User: The target is a DUF2267 domain-containing protein.

Target sequence: MMDFNKYAAKGNQILDEVAVELGFVDDRERAGRILRAVLHTLRERLTIQESFQLIAQLPFVIKALYVEGWKYQEKPFRIKHIGEFVKNVIHEDFPVGHHDISTAKDGENAIMAVLKVIKRHVSEGEIRDILATIPADLHPLWGEVKKEPSS

Starting minibinder sequence: SNSSWKKVISTLKSIFNTTVDANKGKISEDEAIKRIMPLLKQLISGFSDKDVKVIARNMYDEVMSNLQ

Model: All structures and outcomes discussed here are computational predictions, and none comes from an experiment.

User: What do the binder edits Leu43Phe and Gly46Ile do? Leu43 rests against target Glu68 and forms backbone hydrogen bonds with Gly69 and Trp70, while the binder's loop residue Gly46 grazes target Tyr72.

Model: The pair is predicted to be deleterious, so the starting design remains the reference, the best design so far. Phe43 contacts target Val67 and Glu68 but loses the bond to Trp70, and Ile46 meets target Lys71. The added bulk may disturb the pairing of the two backbones.

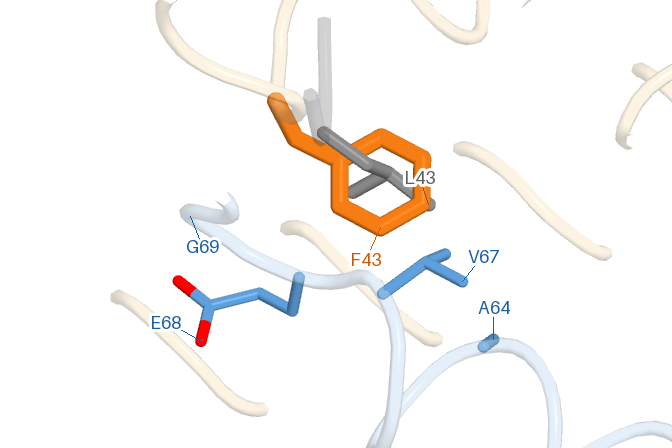
Leu43Phe beside target Val67, Glu68 and Gly69, with the old side chain gray, the new one orange and target residues blue. Dashes in these pictures mark polar contacts in a single prediction; the text counts only contacts that most of the models share.

User: What about Trp5Lys with Leu12Ser, in helix 1? Trp5 lies on target Val61 and Leu65, and Leu12 on target Phe4, Phe60, Val61 and Ala64.

Model: Predicted affinity rises, and this variant becomes the reference. Lys5 forms a salt bridge with target Glu29, while Ser12 still touches target Phe4 and Phe60. The charge pair may help, or smaller side chains may let the helix settle more comfortably, but the two effects cannot be separated.

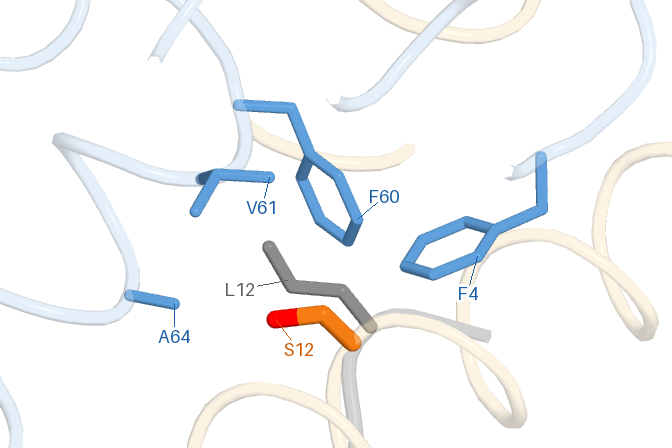
Leu12Ser among target Phe4, Phe60, Val61 and Ala64.

User: Binder Ser4 hydrogen-bonds to target Glu68. What if Ser4Gly is combined with Gly46Ile, at the loop position near target Tyr72?

Model: This is predicted to destabilize the complex severely, and the reference stays. The binder cannot be placed reliably, so its new contacts are unknown. Glycine at position 4 lacks the hydroxyl and may loosen the helix, while isoleucine, now seen in two unfavorable variants, may restrict the loop.

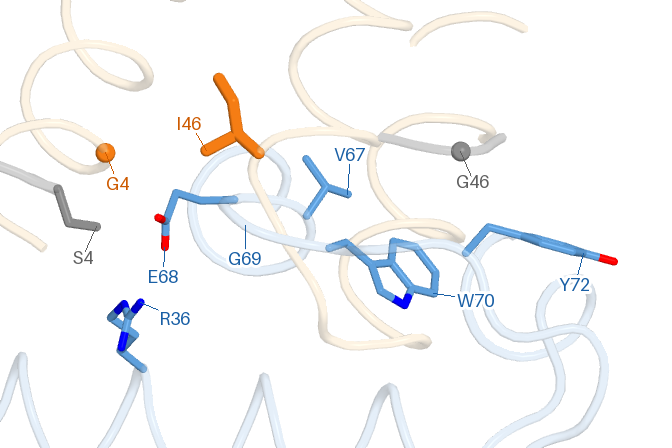
Ser4Gly and Gly46Ile laid onto the reference pose, near target Arg36, Glu68, Trp70 and Tyr72.

User: How do Ser12Ala and Ile44Pro fare? Ser12 touches target Phe4 and Phe60, and Ile44, in the loop, sits against target Val67 and Trp70.

Model: Predicted affinity falls sharply, and neither edit is kept. Ala12 retains both contacts, but Pro44 only brushes target Trp70 and Lys71, and contacts shift around binder Phe16 and Glu62. Proline is the likelier cause, since it gives up hydrophobic packing and constrains the backbone where it pairs with the target.

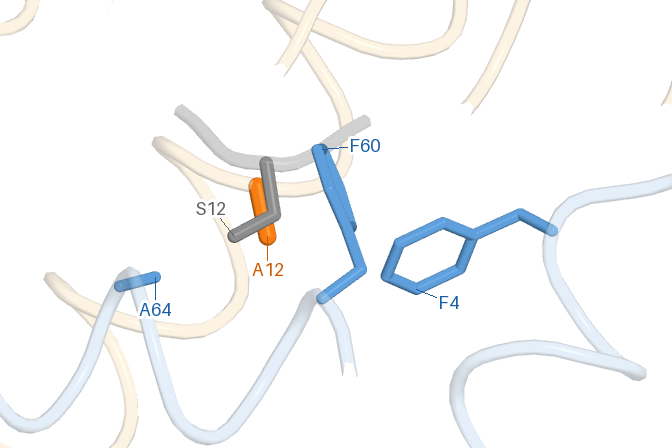
Ser12Ala beside target Phe4, Phe60 and Ala64.

User: In helix 3, binder Asp51 leans on target Phe52. What does Asp51Val do alone?

Model: It is predicted to be deleterious and is dropped. Val51 still meets target Phe52, and binder Val8 gains target Leu65, but binder Asn58 loses its hydrogen bond to target Lys63. Valine's branched side chain is a modest fit for helices and may shift this one, despite having an aromatic neighbor.

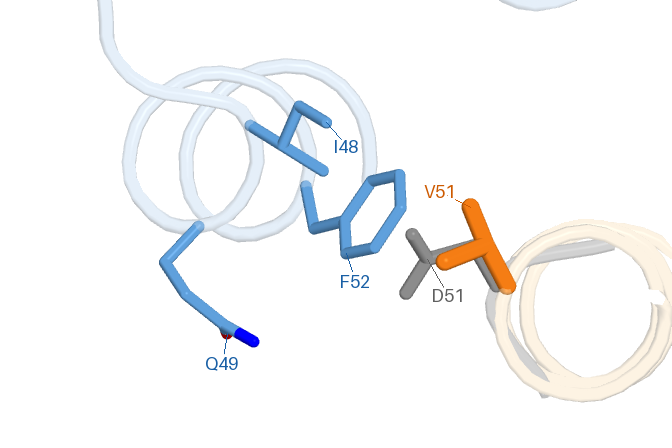
Asp51Val near target Ile48, Gln49 and Phe52.

User: And Ser12Asn with Val54Arg? Ser12 faces target Phe4 and Phe60, and Val54, in helix 3, contacts target Phe52.

Model: The variant is predicted to destabilize the complex, so the reference holds. Those contacts persist, and Arg54 adds a hydrogen bond to target Gln49. However, binder Ser4 and Lys5 lose their links to target Glu68 and Glu29, perhaps because the larger Asn12 nudges helix 1.

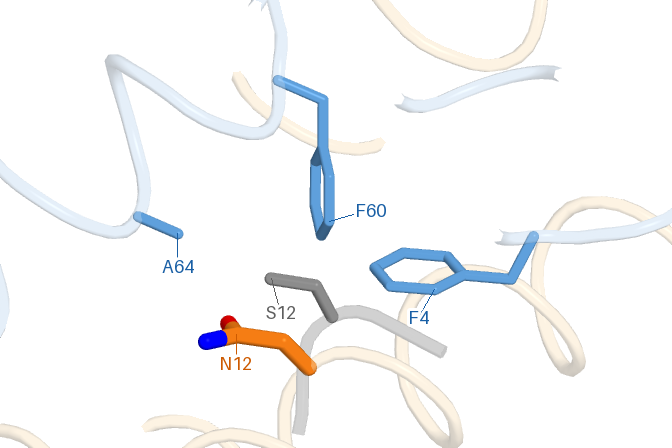
Ser12Asn facing target Phe4, Phe60 and Ala64.

User: What happens with Ile44Leu and Asn58Glu? Ile44 lies against target Val67 and Trp70. Asn58, in helix 3, touches target Ala56 and hydrogen-bonds to Lys63.

Model: Together they are predicted to be beneficial, and both enter the reference. Leu44 keeps the same partners, while Glu58 retains only target Ala56. Elsewhere, binder Glu62 gains a salt bridge to target Lys63, Ser4 a hydrogen bond to target Arg36, and Val8 a contact with target Leu65. This suggests a better seating of the whole binder, which cannot be credited to either edit alone.

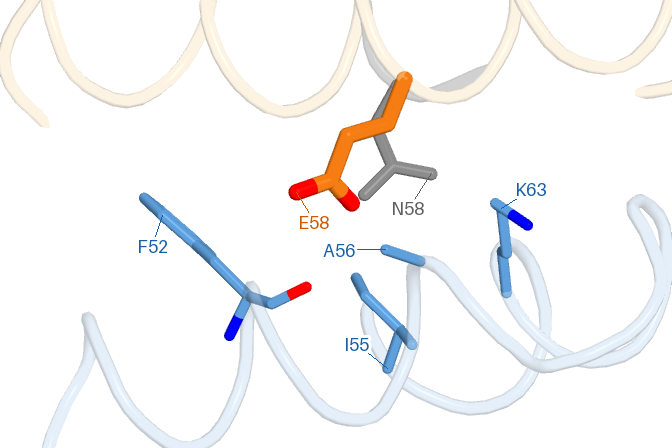
Asn58Glu with target Phe52, Ile55, Ala56 and Lys63.

User: Consider Lys24Phe and Leu43Asn. Lys24 has no lasting target contact, while Leu43, at the end of helix 2, now touches target Ala64, Val67 and Glu68 and bonds to the Gly69 backbone.

Model: Predicted affinity falls, and the edits are discarded. Asn43 makes backbone hydrogen bonds with target Gly69 and Trp70 but loses leucine's packing. Binder Glu62 also loses its bond to the target Phe60 backbone. New contacts elsewhere apparently do not make up for the missing hydrophobic side chain.

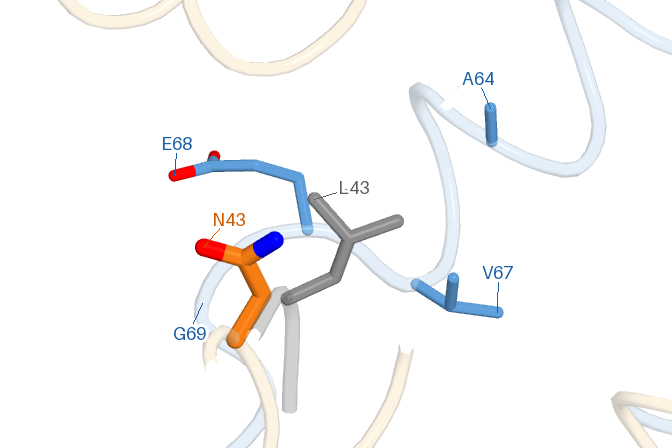
Leu43Asn beside target Ala64, Val67, Glu68 and Gly69.

User: Binder Val8, in helix 1, sits against target Ala64, Leu65 and Glu68. How does Val8Ile compare?

Model: It is predicted to be neutral, so valine stays. Ile8 touches the same residues, while binder Ser4 loses its bond to target Arg36. The site seems to have room for an extra carbon without rewarding it.

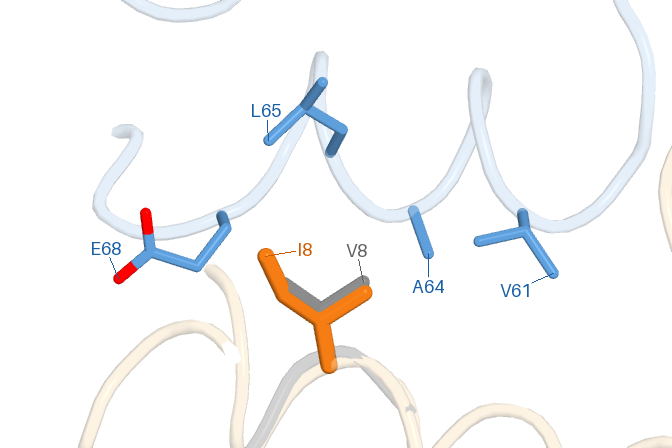
Val8Ile against target Ala64, Leu65 and Glu68.

User: What about Ser12Trp with Lys13Tyr? Both original residues touch target Phe4, and Ser12 also meets target Phe60.

Model: The pair is predicted to be strongly deleterious and is not adopted. No dependable binding arrangement emerges. Tryptophan may be too large for the space between helix 1 and the target's rings, although Tyr13 could contribute.

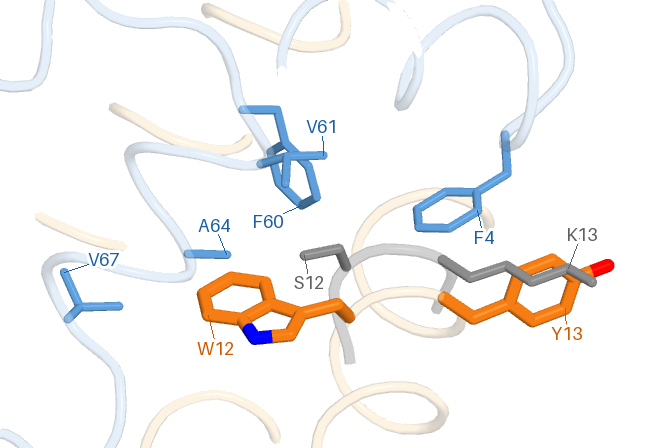
Ser12Trp and Lys13Tyr with target Phe4, Phe60, Val61 and Ala64.

User: The binder's loop residue Phe47 contacts target Ile48, Trp70, Lys71 and Tyr72. What does Phe47Asp do?

Model: Predicted affinity falls steeply, so the reference keeps phenylalanine. The variant has no trustworthy placement on the target. A short, charged side chain probably cannot fill this largely hydrophobic site, and taking a carboxylate out of water is costly.

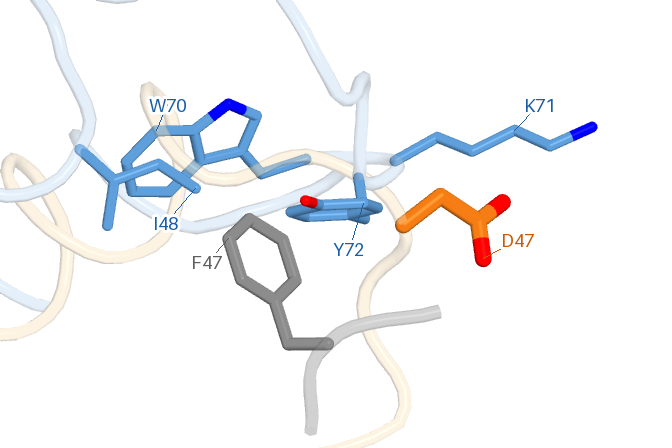
Phe47Asp laid onto the reference pose, among target Ile48, Trp70, Lys71 and Tyr72.

User: How about Ile9Val and Leu44Tyr? Ile9, in helix 1, lightly touches target Phe4 and Val61, and Leu44 rests on target Val67 and Trp70.

Model: They are predicted to destabilize the complex greatly, and neither carries forward. Val9 skims only target Phe4, and Tyr44 keeps leucine's partners, so the contacts do not explain a loss this large. One possibility is that tyrosine fits poorly where an aliphatic side chain sat.

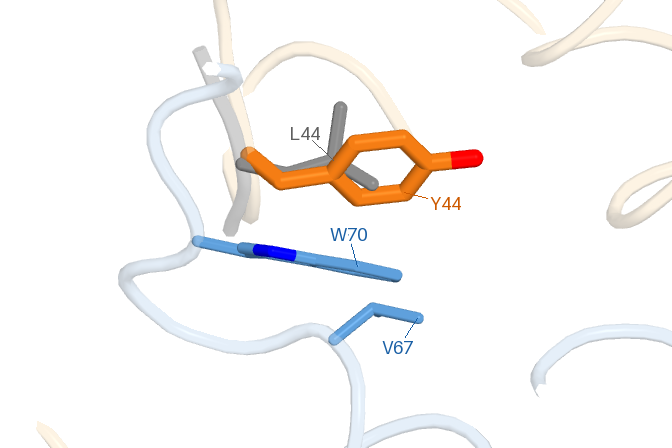
Leu44Tyr against target Val67 and Trp70.

User: Near the end of helix 3, binder Asn66 lies against target Tyr7. What is the effect of Asn66Asp?

Model: This edit is predicted to stabilize the complex and joins the reference. Asp66 hydrogen-bonds to target Tyr7, although binder Glu62 loses its bond to the target Phe60 backbone. A carboxylate is a good acceptor for a tyrosine hydroxyl, which plausibly explains the gain.

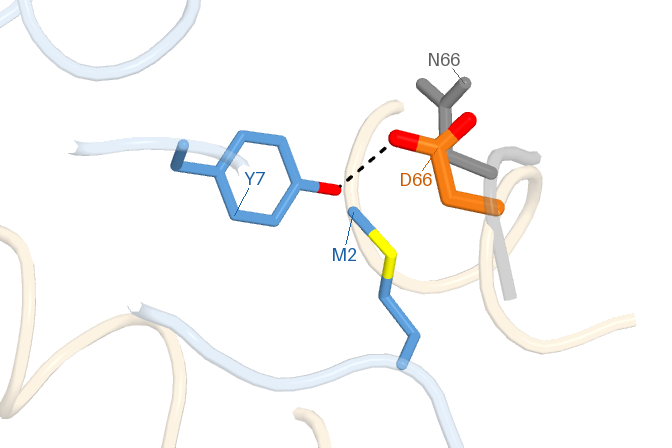
Asn66Asp near target Met2 and Tyr7.

User: What do Ser45Met and Val54Tyr do? Ser45, in the loop, pairs its backbone with target Trp70 and Tyr72, and Val54 touches target Phe52.

Model: Predicted affinity is essentially unchanged, and the reference stays. Met45 preserves the backbone bonds and adds contact with target Lys71, while Tyr54 remains on target Phe52. Position 45 probably tolerates the swap because it works mainly through its backbone.

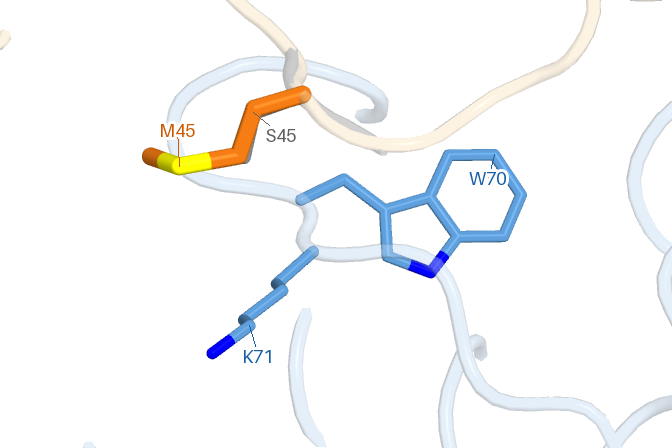
Ser45Met beside target Trp70 and Lys71.

User: And Thr19Val with Lys24Asn? Neither of these helix 1 residues contacts the target consistently.

Model: The variant is predicted to be neutral and is set aside. Neither new residue engages the target steadily, which likely explains the outcome, though binder Asp66 picks up packing against target Tyr7.

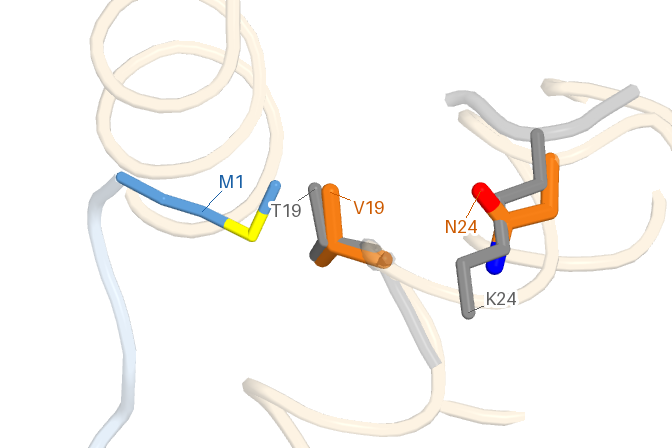
Lys24Asn and Thr19Val with target Met1.

User: What if Ser12Ala is paired with Phe47Leu? Ser12 touches target Phe4 and Phe60, and Phe47 sits among target Ile48, Trp70, Lys71 and Tyr72.

Model: Predicted affinity holds about level, so the reference is retained. Ala12 keeps its contacts, Leu47 loses only target Lys71, and binder Glu58 gains target Lys63. Unless the edits offset each other, position 47 needs hydrophobicity more than a ring. The result also supports proline as the problem in the Ser12Ala and Ile44Pro variant.

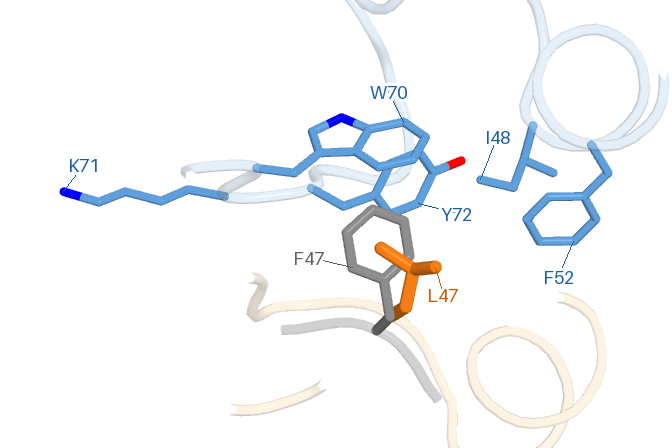
Phe47Leu among target Ile48, Phe52, Trp70 and Tyr72.

User: How do Glu58Asp and Glu62Met fare in helix 3? Glu58 touches target Ala56, while Glu62 lies on target Phe60 and forms a salt bridge with Lys63.

Model: The combination is predicted to be neutral and is not kept. Asp58 takes over the salt bridge to target Lys63, and Met62 rests against target Phe60 and Lys63. That lysine seems able to accept an acidic partner from either turn of the helix.

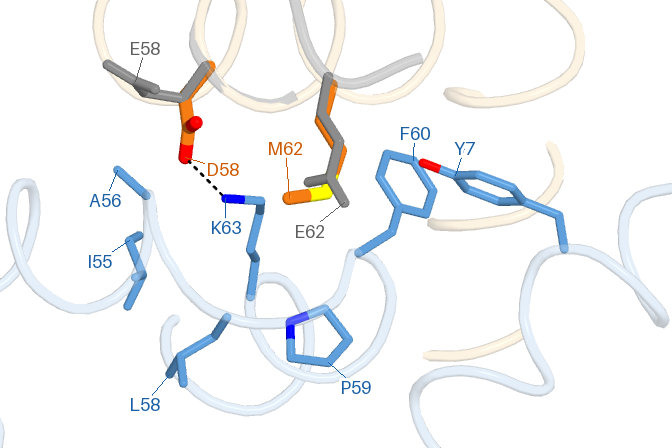
Glu62Met and Glu58Asp near target Ala56, Phe60 and Lys63.

User: Which design is best overall?

Model: It is the reference carrying Trp5Lys, Leu12Ser, Ile44Leu, Asn58Glu and Asn66Asp, whose predicted affinity is far above that of the starting design.

Final sequence: SNSSKKKVISTSKSIFNTTVDANKGKISEDEAIKRIMPLLKQLLSGFSDKDVKVIAREMYDEVMSDLQ

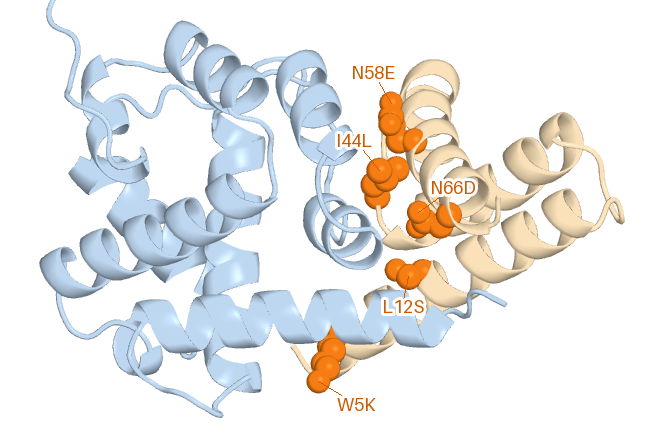
The whole final complex, with the target pale blue, the binder pale orange and side chains that differ from the start as orange spheres.

User: What does this target want from a binder?

Model: The predictions favor hydrophobic side chains around a loop whose backbone pairs with the target. Binder Leu43 and Leu44 together cover target Ala64, Val67 and Trp70, while binder positions 43 and 45 hydrogen-bond to the backbone of target Gly69, Trp70 and Tyr72. Phenylalanine or leucine at binder position 47 suits the site between target Ile48, Trp70 and Tyr72.

Along the helices, the favored design has a small residue, serine or alanine, at position 12 and valine or isoleucine at 8. Binder Ile15, Phe16, Met59 and Val63 surround target Phe60, though no variant tests them. Polar partners complete the modelled interface: Ser4 for target Arg36 and Glu68, Lys5 for target Glu29, an acid at 58 or 62 for target Lys63, and Asp66 for target Tyr7.

The clearest things to avoid in the binder are aspartate at 47 and valine at 51, each predicted to be deleterious alone. With less certainty, because the edits come in pairs, the predictions also disfavor proline or tyrosine at 44, phenylalanine or asparagine at 43, isoleucine at 46, glycine at 4 and larger side chains at 12.